The target was a PAAR domain-containing protein from an unclassified Variovorax.

Target sequence: MHDLPPAERESQLSSGGSGLPVIRVGDKTTHGGFVIEGIDDFKIDGVPVSGVGHKVVCPRCFGVHQIAEGSARTVVHGIPIATESMKTTCGALLIASQKRFCLDPSTILTSRTGQAA

Starting nanobody, numbered sequentially along the chain: QVQLVESGGGLVQPGGRLRLSCAASGFTSKIDVMQWYRQSPGTERELVAAILMSLGITDYGDSVKGRFTISRDNAKTTVYLEMNSLKPEDTATYYCSAFSGERQYWGRGTQVTVSS

All structures and binding effects described here came from computation, not from measurement.

The first variant changed the nanobody's Gln104 to Ile, in CDR3, and was predicted to diminish binding. Glutamine had packed against the target's Gly63 and hydrogen-bonded to its backbone. Isoleucine kept the packing but had no polar group for the bond, and the binder's Gly101 also lost its backbone hydrogen bond to target Lys55. Giving up these bonds for little new packing probably explained the decline.

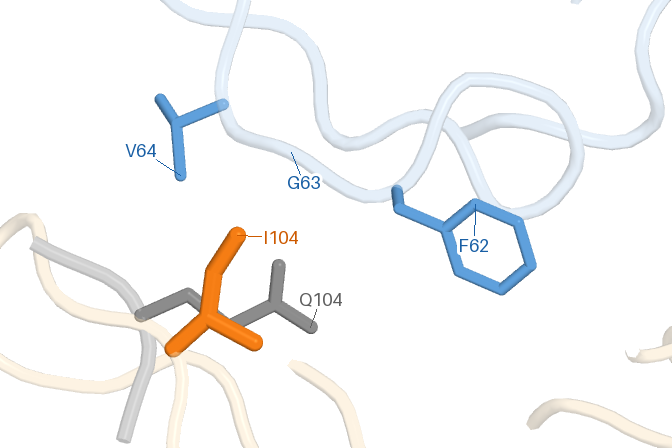
Gln104 to Ile near target Phe62, Gly63 and Val64, with the old side chain gray, the new one orange and target residues blue. In every panel, a dashed line is a polar contact in that particular model; the text counts only contacts that most of the models share.

Asp59 to Trp in CDR2, together with Arg103 to Tyr in CDR3, left predicted affinity essentially unchanged. Aspartate had formed a salt bridge with the target's Lys28. Tryptophan instead lay against target Gly26 and Phe34 and hydrogen-bonded to the Gly26 backbone, which may have repaid the lost charge pair. Either residue at position 103 only grazed target Val64.

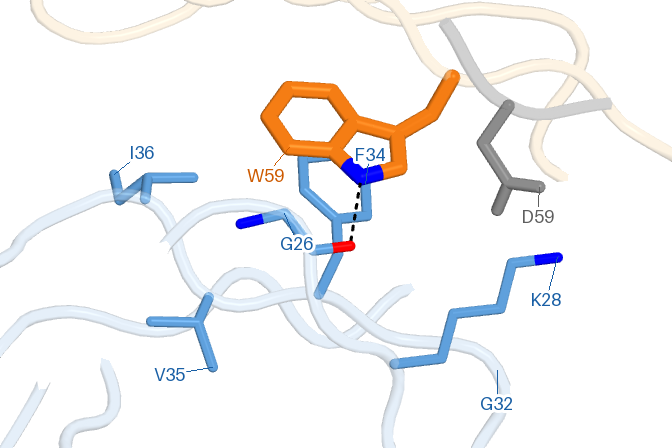
Asp59 to Trp beside target Gly26, Lys28 and Phe34.

The combination of Asp32 to Thr, Leu52 to Phe and Phe99 to Gln was far inferior by the score. No reliable binding geometry emerged. In the parent sequence, CDR1's Asp32 had scarcely reached target Ile36, CDR2's Leu52 had packed against it, and CDR3's Phe99 had covered target Val57, Gly63 and Val64. A polar amide could have suited that largely nonpolar patch poorly, but no single substitution could be blamed.

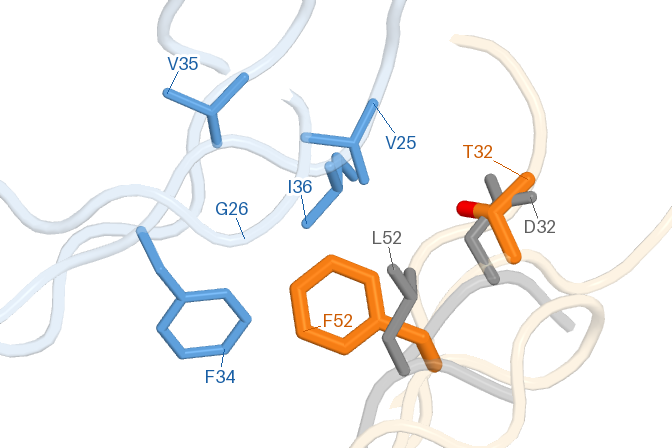
Leu52 to Phe and Asp32 to Thr near target Val25, Phe34 and Ile36.

With Leu52 to Ile, Gly101 to Thr and Arg103 to Lys, predicted affinity decreased sharply. This complex, too, could not be modelled with confidence. Two substitutions were chemically conservative, whereas threonine put a branched side chain where the binder's flexible glycine had bonded through its backbone to target Lys55. Disturbing that loop was one possible cause, untested on its own.

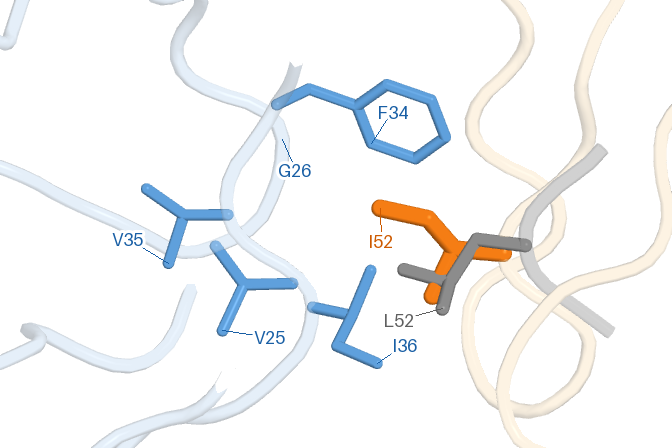
Leu52 to Ile near target Val25, Phe34 and Ile36.

Pairing Ile57 to Val with Glu102 to Lys was predicted to impair binding. In CDR2, the shorter valine nearly lost the contact that isoleucine had made with target Gly26. In CDR3, the charge reversal removed a salt bridge to target Lys55 and left the new lysine just brushing target Val64. Either loss could have contributed.

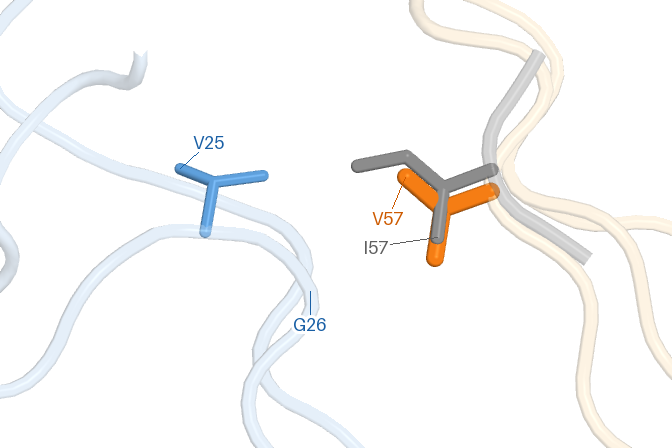
Ile57 to Val beside target Val25 and Gly26.

A variant carrying Leu52 to Val and Asp59 to Glu was predicted to diminish binding greatly. The original residues had supplied packing on target Ile36 and the salt bridge to target Lys28. Valine shortened one side chain and glutamate lengthened the other while keeping its charge, but without a dependable model of the complex, the size of the decline went unexplained.

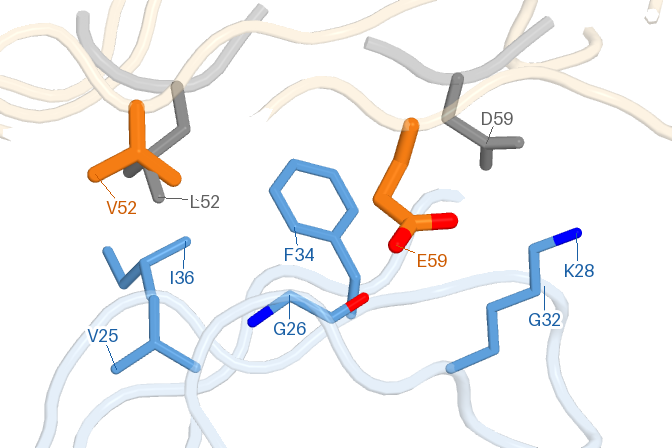
Asp59 to Glu and Leu52 to Val near target Lys28, Phe34 and Ile36.

Predicted affinity decreased steeply with Asp32 to Ser, Leu52 to Gln and Gly101 to Gln. The nanobody's placement was again uncertain. Glutamine at 52 made polar a position that had faced the target's hydrophobic Ile36, and glutamine at 101 replaced the glycine bonded to target Lys55. Both were plausible liabilities, though neither could be separated from the change at 32.

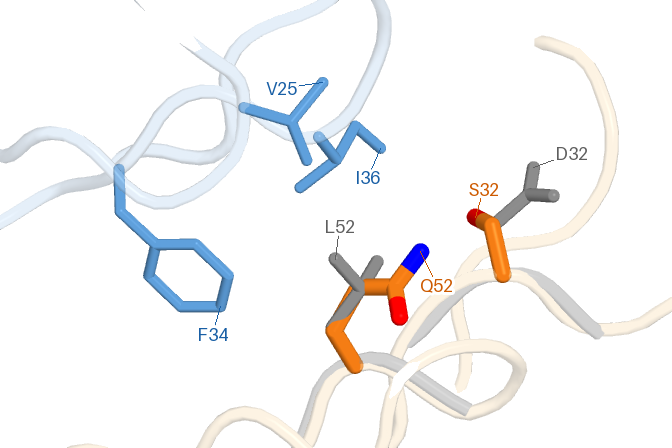
Leu52 to Gln and Asp32 to Ser, with the variant laid onto the parent's pose, near target Val25, Phe34 and Ile36.

The single substitution Gln35 to Ile, in CDR1, was predicted to boost binding. Glutamine had made only marginal contact with target Val57, whereas isoleucine packed against target Pro59, suggesting that this nonpolar surface preferred a hydrocarbon partner. The binder's Tyr37 and Thr58 gained hydrogen bonds involving the backbone, to target Pro59 and Lys28 respectively. Its Leu52 moved from target Ile36 to Phe34, and its Gly101 bond was lost. This variant became the parent sequence.

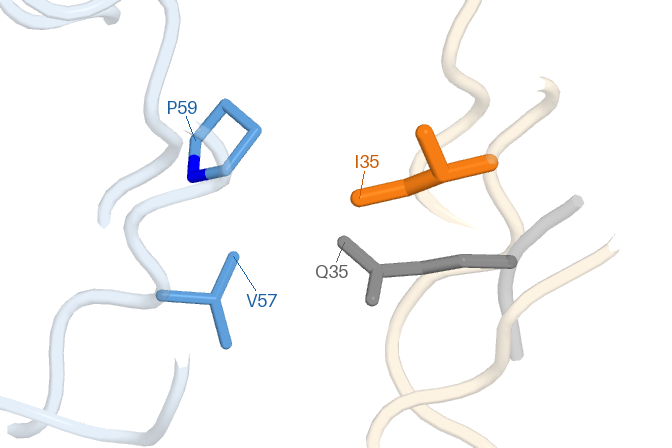
Gln35 to Ile beside target Val57 and Pro59.

Asp59 to Pro, Phe99 to Leu and Gln104 to Phe together proved superior by the score. The nanobody shifted on the target. Its new proline gave up the salt bridge to target Lys28 and rested on target Phe34. Leu99 made only light contacts, while Phe104, lacking glutamine's hydrogen bond, covered target Val57 and Val64. The aromatic ring serving target Val57 had in effect moved from position 99 to 104.

The binder's Ile35 also switched to target Val57, its framework Leu47 reached target Phe34, and its Arg45 bonded to the backbone of target Pro59. Better nonpolar fit may have outweighed the polar losses, although the credit belonged to the set. All three substitutions were carried forward.

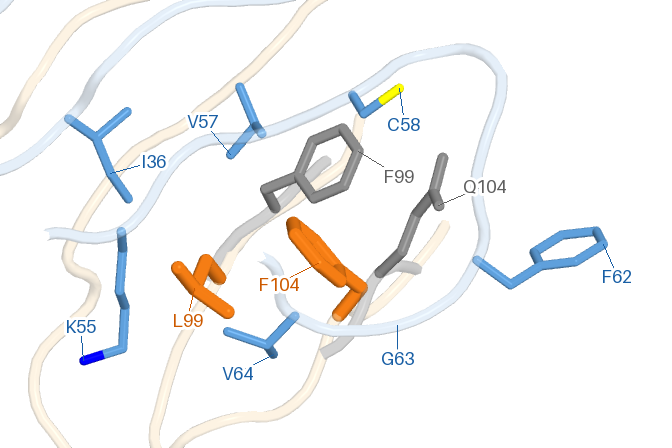
Gln104 to Phe and Phe99 to Leu near target Ile36, Lys55, Val57 and Val64.

Introducing Ala50 to Val, Leu52 to Phe and Leu99 to Trp was predicted to impair binding severely. Val50 stayed on target Phe34, Phe52 added contacts with target Val25 and Gly26, and Trp99 pressed against target Ile36, Lys55 and Val64. However, the binder's Ile35 left target Val57, and its Arg45 and Leu47 lost their hold on target Pro59. The added bulk may have kept the rest of the interface from seating.

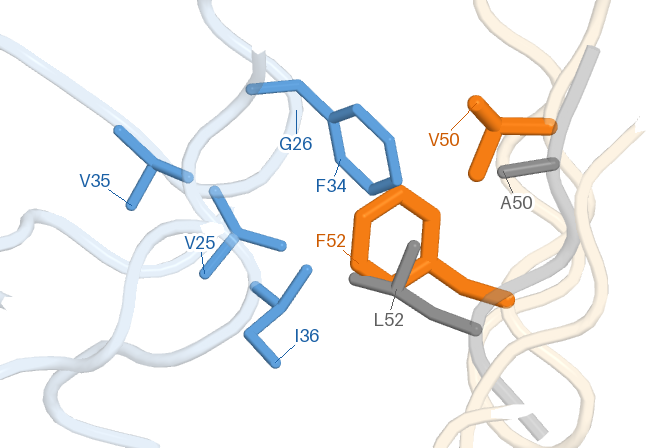
Leu52 to Phe and Ala50 to Val near target Val25, Gly26, Phe34 and Ile36.

Val33 to Thr, in CDR1, decreased predicted affinity. Valine had lightly touched target Phe34, Ile36 and Val57. Threonine kept only the faint Ile36 contact, and the binder's Leu47 replaced its Ile35 on target Val57. Since the two side chains are similar in shape, the likely cost was a hydroxyl group in hydrophobic surroundings.

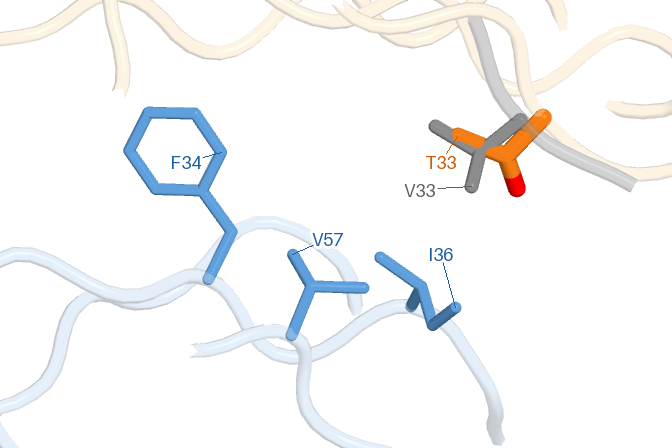
Val33 to Thr among target Phe34, Ile36 and Val57.

The variant with Ile35 to Trp, Leu55 to Phe and Pro59 to Met was much inferior by the score. Trp35 still met target Val57, Phe55 still met target Val25 and Pro48, and Met59 extended beyond target Phe34 to Gly26 and Lys28. Meanwhile the binder's Arg45 lost its hydrogen bond, and its Phe104 traded target Val64 for Phe62. Larger side chains again seemed to displace existing contacts.

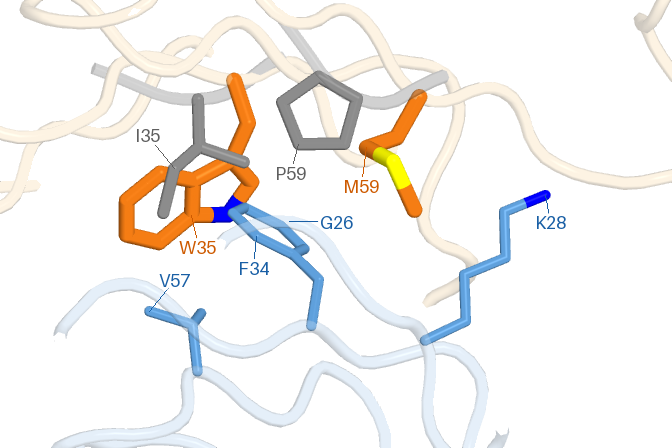
Pro59 to Met and Ile35 to Trp near target Gly26, Lys28, Phe34 and Val57.

Leu52 to Ile and Leu55 to Val, both in CDR2, were together predicted to improve binding. Ile52 retained target Phe34 and Ile36 and took over target Val25 from position 55, where valine kept only target Pro48. The binder's Ile35 gained target Phe34 and its Ile57 gained target Val47, though its Leu47 left target Pro59. The compact, branched pair may have let the loop settle more closely. Ile52 had earlier appeared in a much poorer variant, so its companions or the different parent evidently mattered. Both substitutions entered the parent sequence.

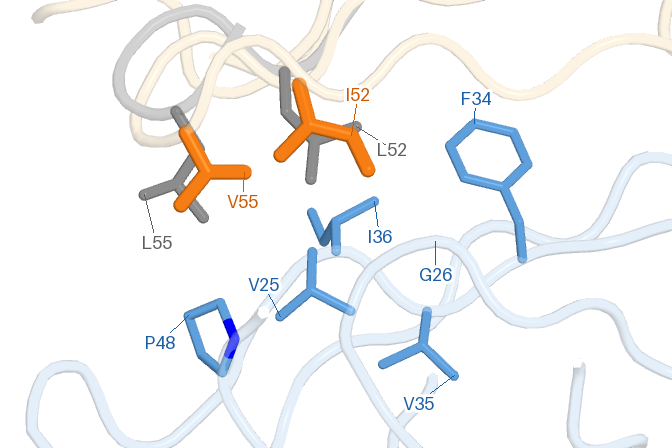
Leu52 to Ile and Leu55 to Val near target Val25, Phe34, Ile36 and Pro48.

Changing Val33 to Ile caused a large decrease in predicted affinity. Valine now packed on target Phe34, but isoleucine met target Ile36 instead, and the binder's Ile35 and Ile52 both lost Phe34 as well. One extra methylene group apparently disrupted the whole cluster around that ring. Taken with the threonine result, this suggested that position 33 was sensitive to both size and polarity.

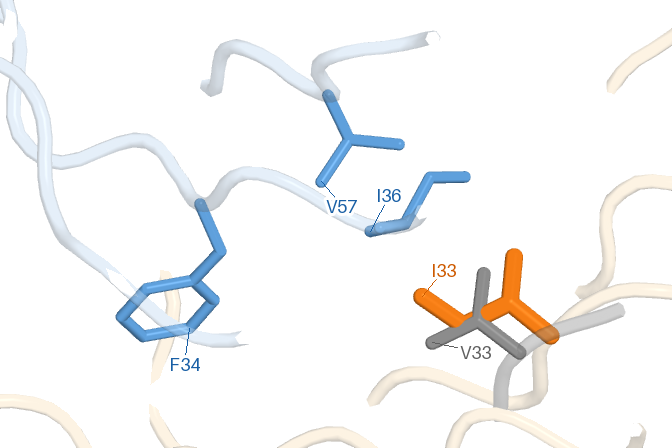
Val33 to Ile among target Phe34, Ile36 and Val57.

Ile57 to Thr was predicted to diminish binding. Isoleucine had packed against target Val25 and Val47, whereas the smaller, more polar threonine only skimmed target Val25 and Gly26. As the earlier valine variant had hinted, this position seemed to need hydrophobic reach.

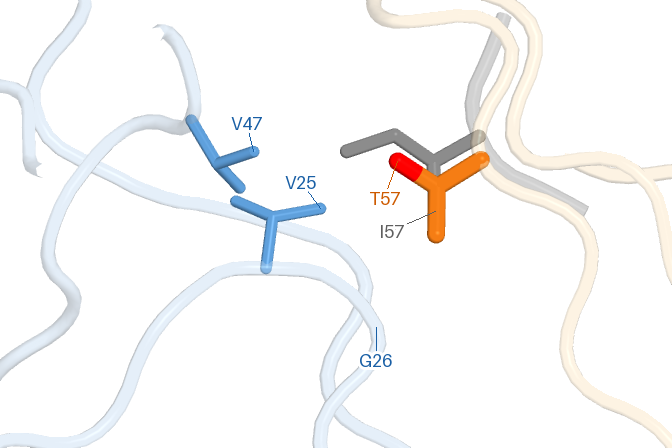
Ile57 to Thr beside target Val25, Gly26 and Val47.

Combining Ile57 to Asn, Pro59 to Tyr and Leu99 to Gly was predicted to impair binding markedly. Asn57 abandoned target Val25 and Val47, and Gly99 made no stable contact. Tyr59 packed on target Gly26, Lys28 and Phe34 and bonded to the Gly26 backbone, yet the binder's Glu44 lost its salt bridge to target Arg60 and its Arg45 lost its hydrogen bond. The binder's Asp32 also came near target Glu37, a like charge. These losses probably outweighed what tyrosine added.

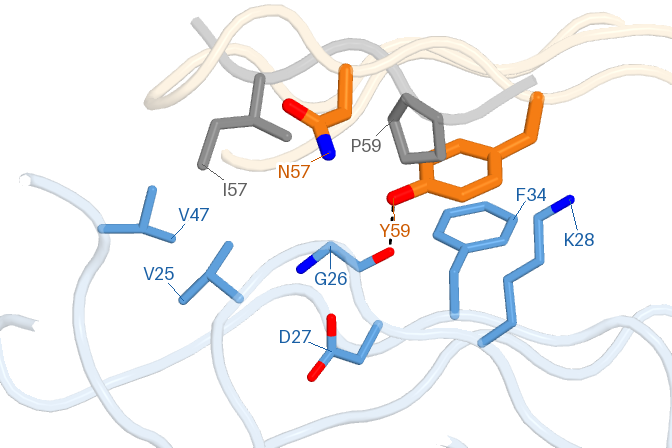
Pro59 to Tyr and Ile57 to Asn near target Val25, Gly26, Lys28, Phe34 and Val47.

The best design carried Gln35 to Ile, Leu52 to Ile, Leu55 to Val, Asp59 to Pro, Phe99 to Leu and Gln104 to Phe. It was far superior to the starting nanobody by the score, and its interface was predicted with confidence.

Final sequence: QVQLVESGGGLVQPGGRLRLSCAASGFTSKIDVMIWYRQSPGTERELVAAIIMSVGITPYGDSVKGRFTISRDNAKTTVYLEMNSLKPEDTATYYCSALSGERFYWGRGTQVTVSS

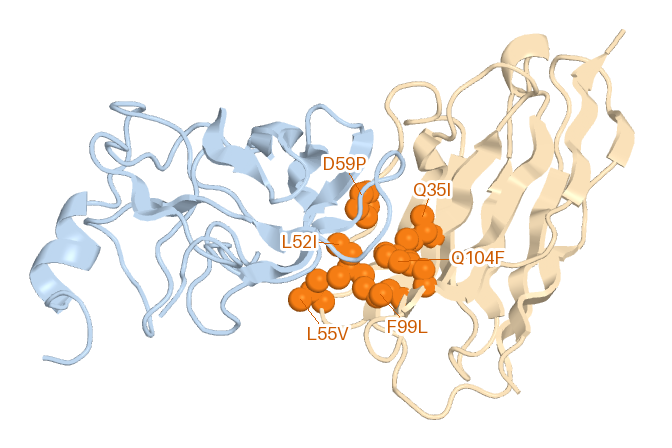
The whole final complex, with the target pale blue, the binder pale orange and side chains that differ from the start as orange spheres.

On this target, the predictions favored close-fitting nonpolar side chains around Phe34, supplied by the binder's Val33, Ile35, Leu47, Ala50, Ile52 and Pro59. They also favored aliphatic residues at binder positions 55 and 57, facing target Pro48, Val25 and Val47, and an aromatic ring at binder position 104 over target Val57 and Val64, with leucine at 99. The preferences for Ile35, Val33 and Ile57 rested on single substitutions, while the other changes were judged only in groups.

Charged partners completed the favored interface, with the binder's Glu44, Asp62 and Glu102 pairing with target Arg60, Lys28 and Lys55. Hydrogen bonds involving the backbone linked the binder's Arg45 and Tyr60 to target Pro59 and Lys28. The predictions argued against polar residues at binder positions 33 and 57, against enlarging Val33 even slightly, and against adding several bulky side chains at once, since their extra contacts came at the expense of existing ones.